# Mutations in a nanobody against Paenibacillus acetyl-CoA acetyltransferase

Target, acetyl-CoA acetyltransferase from Paenibacillus (possibly one domain): MMNEPIQQQLQPLYQADPAMVQSVKSARDRVHDVARHCLNRPVRVHTMAGHVHEGVIVHVDDDHLYIRVTVHDQTRGFFNPLASAYAYNDVILPLVLYNLLAITLLYT

Starting nanobody, numbered sequentially: QLQLVESGGGLVQAGGSMRLSCAASGTIEKYLMGWHRQAPGKQRELVAKIVFGSTSYDDSVKGRFTISRDNTKNTVYLQMNSLKVEDTAVYYCAAKDFGYGRKEYWGQGTQVTVSS

The two are predicted to dock like this:
């Protein structure tokens, strides 16, 4: 019986712990479900980097949610160069689901 | 680089209808897409925009114009009904990447002329 040599020379420089991978996937699935229930609703989202985003969730896919935020900035908006940029410069910001710490509904 | 080509413009009687098309050289699903217009001697103005399933219109065209898109054909449409002489302009298709300070892509424009 040949015991074929295994290619032992190619090892990953980093290997995530399988238990950690499972926890991350479970958290992502929960965040995805919450985000879908908040579609088209105003939310506050906290990220692992410490950023806070407020806006309306307009779409969710497997890896991101997409939040429309209003940027209060003096530059002209892409779609309306005559309008005040700080009032109408809406931006669609993709946020990676794996990076989210909290999603909070904002009531009108 | 995304390239946009408008078509479907021309001459139409007031009260008539016309559909503009904007063919993109690549996928448009994850872009903010829009139509602008520029009448002679005026600044370019936003007419309609669409991102995912969300649409928005300038007050002057609400109820008359409809923006839509077909992601499988990488095409955006502007259905224009009940056209008025003041709708006469060059119509431009535009795309904006997501995120802050994102790139904008513009078509060359198509002329729409509404005669009384």
């Amino acid at each position: 019986m040949m015991n074929e040599p295994i290619q032992q020379q190619l090892q990953p420089l980093y290997q995530a712990d399988p238990a950690m991978v499972q926890s991350v996937k479970s958290a992502r699935d929960r965040v995805h479900d919450v985000a879908r229930h908040c579609l088209n609703r105003p939310v506050r989202v906290h990220t692992m980097a410490g950023h806070v985003h407020e806006g309306v969730i307009v779409h969710v896919d497997d890896d991101h949610l997409y939040i429309r935020v209003t940027v209060h900035d003096q530059t002209r908006g892409f779609f309306n160069p005559l309008a005040s940029a700080y009032a109408y410069n809406d931006v669609i910001l993709p946020l990676v689901l794996y990076n989210l710490l909290a999603i909070t509904l904002l009531y009108t | 680089q995304l390239q946009l080509v408008e078509s479907g413009g021309g001459l139409v009687q007031a009260g008539g209808s016309m559909r503009l098309s904007c063919a993109a050289s690549g996928t448009i699903e994850k872009y903010l897409m829009g139509w602008h217009r520029q009448a002679p001697g005026k600044q370019r103005e936003l007419v309609a925009k669409i991102v995912f399933g969300s649409t928005s219109y300038d007050d002057s065209v609400k109820g008359r114009f409809t923006i839509s898109r077909d992601n499988t054909k990488n095409t955006v449409y502007l259905q224009m009904n009940s056209l008025k002489v003041e709708d006469t302009a060059v119509y431009y298709c535009a795309a904006k990447d997501f995120g802050y300070g994102r790139k904008e892509y513009w078509g060359q424009g198509t002329q729409v002329t509404v005669s009384s």

All structures and outcomes are predictions, untested by experiment.

## K96R

The calculation favors K96R over the starting design, and the mutation is carried forward. In CDR3, lysine only grazes target D90, whereas arginine lies against target Y86 and Y88 and hydrogen-bonds to the Y86 backbone. Its flat guanidinium group probably suits this aromatic patch.

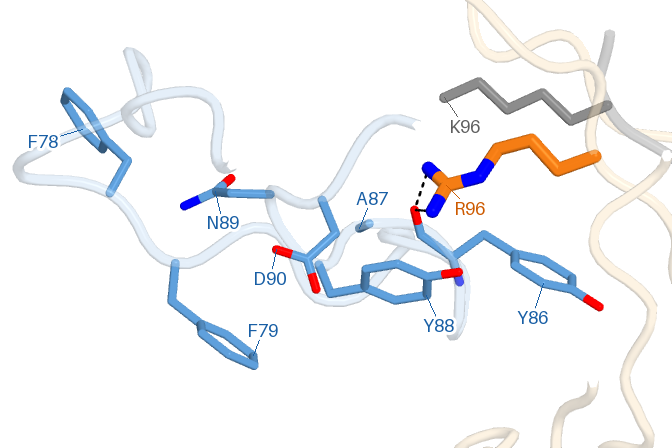
K96R near target Y86, Y88 and D90, with the old side chain gray, the new one orange and target residues blue. Dashes in these pictures mark polar contacts in a single prediction; the text counts only contacts that most of the models share.

## F52L

F52L is strongly disfavored relative to the best design so far. The CDR2 phenylalanine rests against target V58, H59 and Y66, and with leucine no reliable complex is predicted. A branched side chain may fit this strand surface less well than a ring.

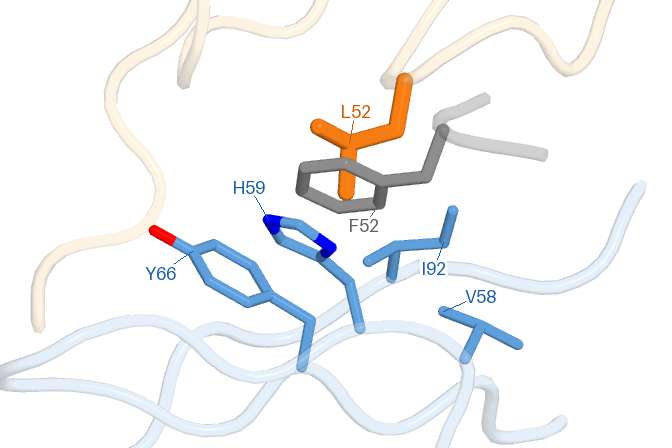
F52L near target V58, H59 and Y66.

## F98H and Y100Q

Together, F98H and Y100Q are heavily disfavored. In CDR3, F98 contacts target Y66, I92 and P94, while Y100 covers target V71, V91 and L93. The variant cannot be placed with confidence, plausibly because polar side chains suit this hydrophobic surface poorly, though neither mutation is isolated.

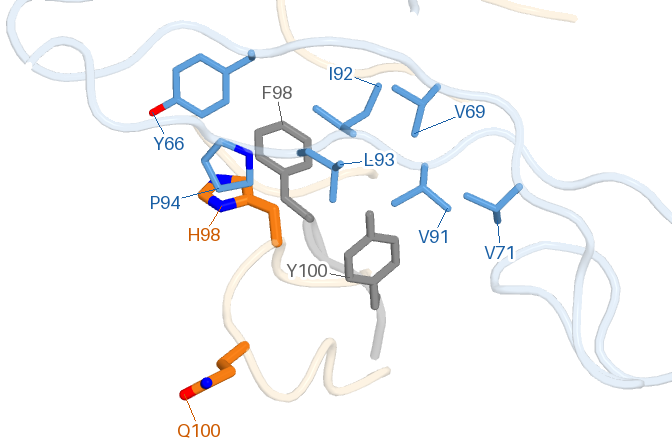
F98H and Y100Q near target Y66, V71 and V91 to P94.

## F52S

The calculation strongly disfavors F52S. Serine offers little to replace the ring's contacts with target V58, H59 and Y66, and the binding mode becomes uncertain. Alongside leucine, it suggests a need for a broad aromatic face.

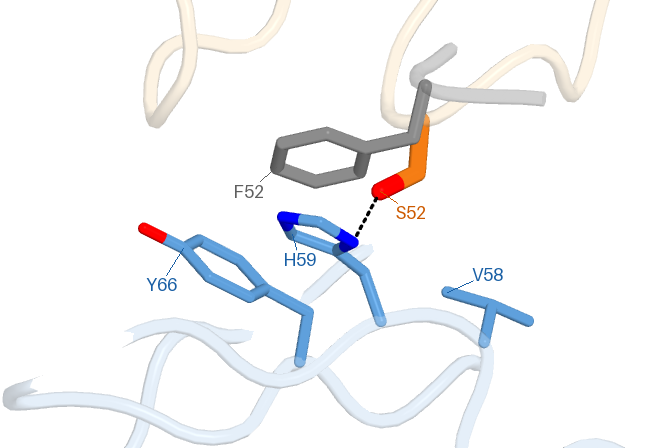
F52S near target V58, H59 and Y66.

## A94E and R96M

A94E with R96M is disfavored by a wide margin. Binder A94 has no stable target contact, R96 engages target Y86 and Y88, and the variant yields no dependable complex. Losing the guanidinium or adding charge at the base of CDR3 could be responsible.

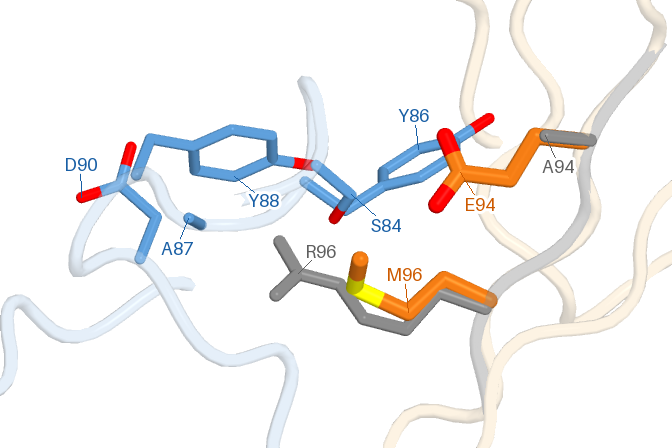
A94E and R96M, overlaid on the earlier pose, near target Y86, Y88 and D90.

## S54N

S54N is neither favored nor disfavored, and is not kept. This CDR2 position trades a glancing contact with target R68 for a hydrogen bond to target N40, which may gain little over bonding to water.

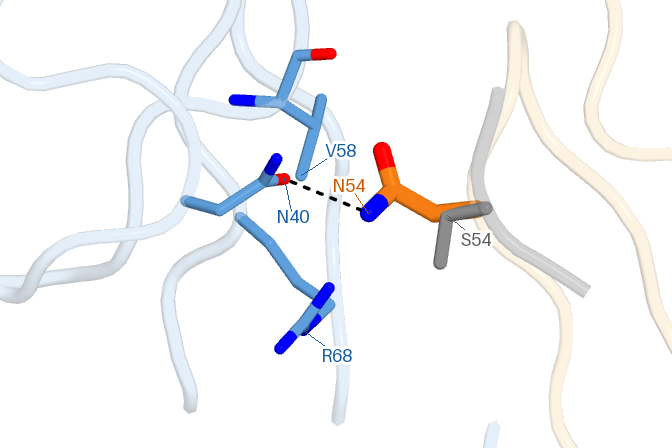
S54N near target N40, V58 and R68.

## E104G

The calculation is indifferent to E104G, so glutamate stays. Glycine removes this CDR3 residue's contact with target Y86 and the nanobody shifts, suggesting that the glutamate contributes little.

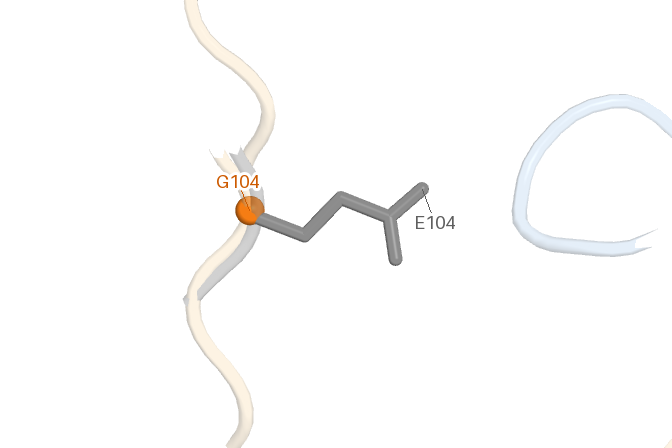
E104G, with the old binder overlaid on the new pose and no target residue close enough to draw.

## K30N

K30N is disfavored. The CDR1 lysine forms a salt bridge with target D61 and both touches and hydrogen-bonds to target Y66. Asparagine keeps none of these contacts, presumably because it is shorter and uncharged.

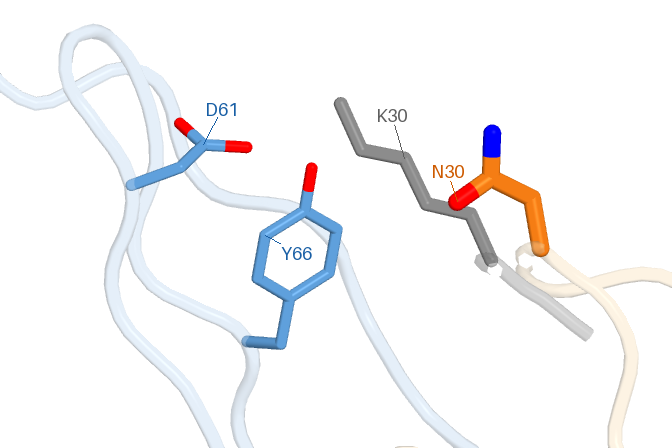
K30N near target D61 and Y66.

## S54G and R102Y

Combining S54G with R102Y is strongly disfavored. Beforehand, binder S54 brushes target R68 and R102 in CDR3 leans on target V91; afterward, no reliable placement emerges. Added CDR2 flexibility or a poorly fitting ring could each contribute.

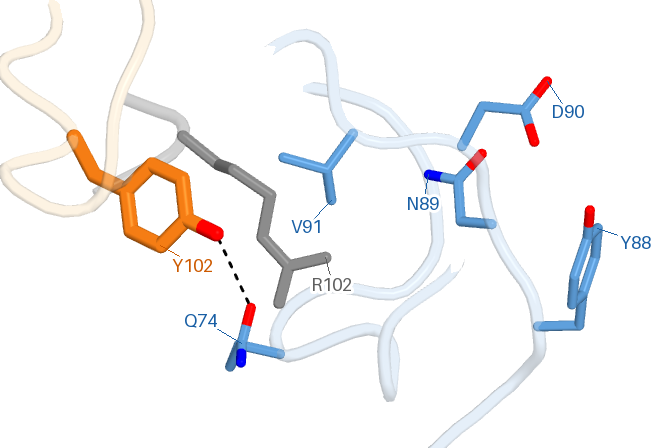
R102Y near target Q74, D90 and V91.

## R96I

The calculation disfavors R96I. Isoleucine still meets target Y88 but loses target Y86, including the backbone hydrogen bond. The nanobody moves, and its K30 loses polar bonds to target D61 and Y66, so arginine may help orient the whole interface.

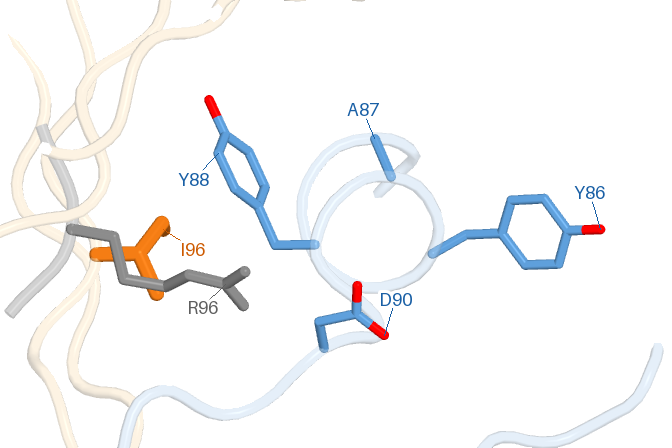
R96I near target Y86, Y88 and D90.

## F98W

F98W is sharply disfavored. Phenylalanine fits against target Y66, I92 and P94, whereas tryptophan gives no trustworthy complex. Aromatic character alone appears insufficient, perhaps because the indole is too large.

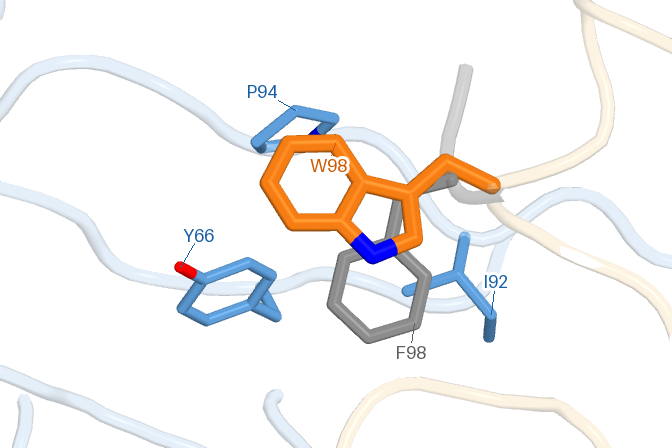
F98W near target Y66, I92 and P94.

## L32E and G53E

L32E with G53E is favored, and both join K96R in the best design so far. Neither original residue holds a steady target contact. Now E32 in CDR1 forms a salt bridge with target R68, and E53 in CDR2 hydrogen-bonds to target H59. These gains apparently outweigh the like charges brought together, binder E32 near target D90 and binder K49 near target R68. This variant cannot apportion the benefit.

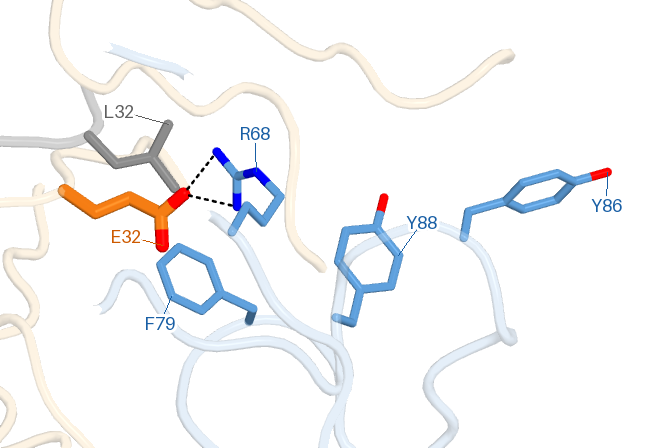
L32E near target R68, Y86 and Y88.

## G99Y

The calculation heavily disfavors G99Y. The CDR3 glycine makes a backbone-to-backbone hydrogen bond with target I92. Tyrosine instead touches target L93 and P94, while binder Y100 loses target V71 and V91 and binder E53 loses its bond to target H59. The bulk probably keeps the loop from lying close along the strand.

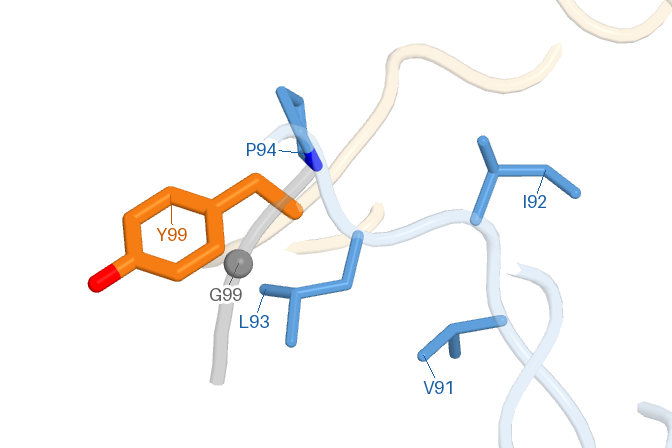
G99Y near target V91 to P94.

## R102Q

R102Q comes out about even and is not adopted. Glutamine preserves contact with target V91 but gives up the salt bridge that arginine now makes with target D73. The bridge from binder K30 to target D61 also disappears, so neither seems decisive here.

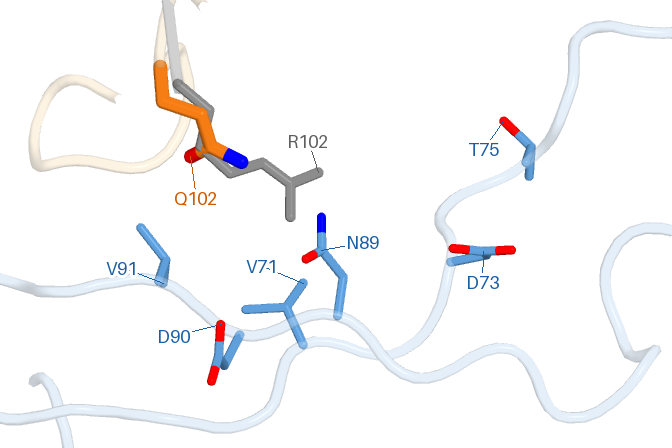
R102Q near target D73 and V91.

## E32S

E32S is disfavored by the calculation. The salt bridge to target R68 vanishes and the nanobody repositions. Relief of both like-charge pairings and a contact between binder R96 and target Y88 do not compensate, supporting a role for E32 itself.

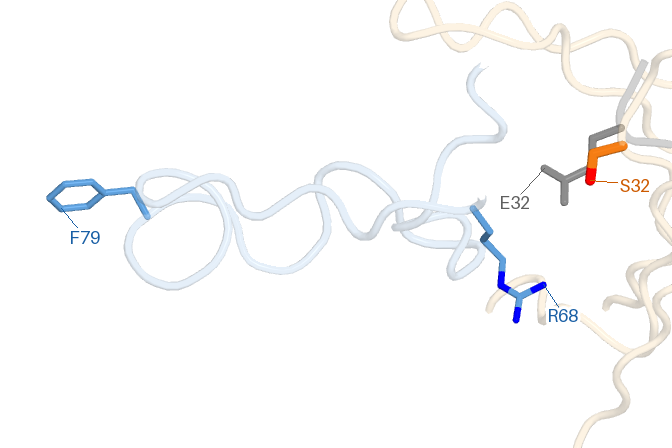
E32S near target R68 and F79.

## D58Y

D58Y leaves the prediction essentially unchanged and is set aside. The CDR2 aspartate only skims target Y88, and tyrosine finds no lasting partner, consistent with a peripheral position.

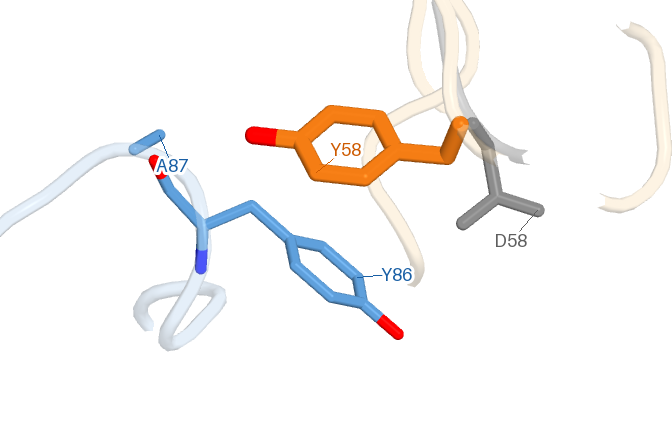
D58Y near target Y86 and A87, with the old binder overlaid on the new pose.

## E53R and E104V

E53R with E104V is roughly neutral, and neither is retained. Binder position 53 loses its hydrogen bond to target H59, position 104 has no stable contact before or after, and binder F52 regains target V58. The hydrogen bond appears dispensable, although compensation is possible.

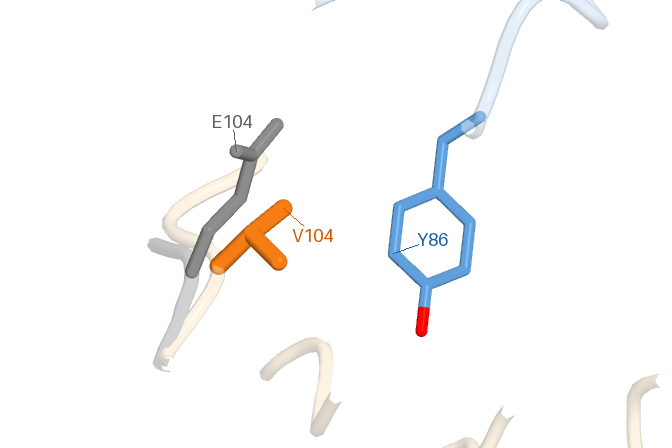
E104V near target Y86, with the old binder overlaid on the new pose.

## R96V and F98Y

Pairing R96V with F98Y is strongly disfavored. Binder R96 at this stage hydrogen-bonds to the backbone of target D90, and F98 sits against target Y66, I92 and P94. The variant has no well-defined binding mode, which could reflect the lost hydrogen bond, a hydroxyl in a hydrophobic site, or both.

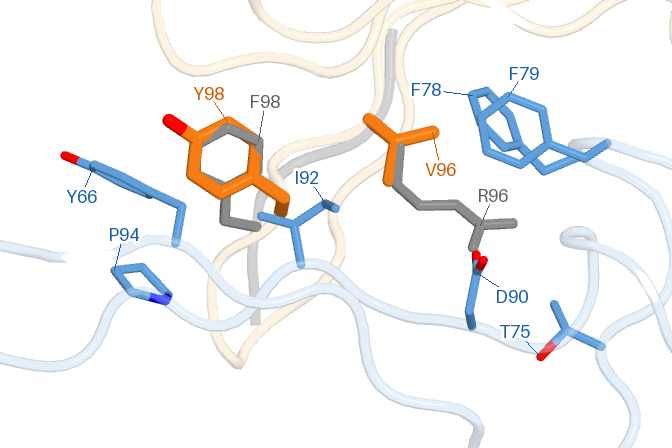
R96V and F98Y, overlaid on the earlier pose, near target Y66, D90, I92 and P94.

## E104P

The calculation favors E104P, which is carried forward. Where glutamate has no steady contact, proline nestles against target Y86 and Y88. The nanobody shifts, bringing its framework H36 and its R96 against target Y88, while its R102 leaves target V91. Glycine and valine (the latter alongside E53R) bring no such gain, so proline's rigid ring may be what suits these tyrosines.

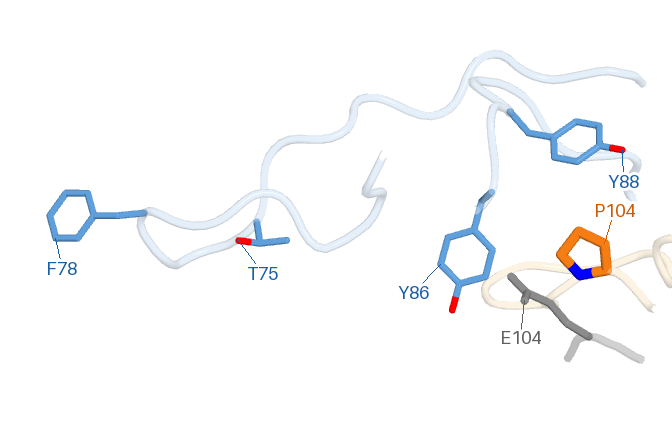
E104P near target Y86 and Y88.

## K96R, L32E, G53E and E104P together

The best design overall carries these four mutations: QLQLVESGGGLVQAGGSMRLSCAASGTIEKYEMGWHRQAPGKQRELVAKIVFESTSYDDSVKGRFTISRDNTKNTVYLQMNSLKVEDTAVYYCAARDFGYGRKPYWGQGTQVTVSS

It is strongly favored over the starting design, although its predicted interface is only moderately confident.

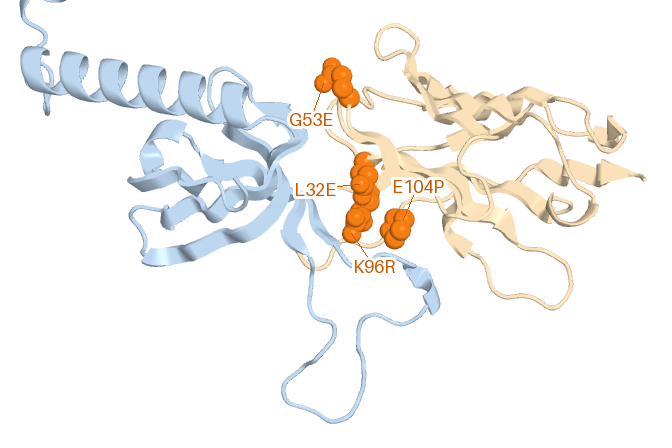
The final complex, with the target pale blue, the binder pale orange and mutated side chains as orange spheres.

The predictions favor a binder that covers the target's strands with aromatic side chains: F52 against target H59 and Y66, F98 against target Y66, I92 and P94, and Y100 against target V71, V91 and L93. Glycine at binder position 99 appears to let the backbone pair with target I92.

Around this core, they favor binder K30 opposite target D61, E32 opposite target R68, R96 reaching target Y88 and D90, and P104 against target Y86 and Y88. Binder positions 53, 54, 58 and 102 tolerate some substitution. The changes to avoid, by these predictions, are removing the ring at 52, enlarging it at 98, making 98 and 100 more polar together, adding bulk at 99, placing short neutral residues at 30 or 32, and making 96 aliphatic.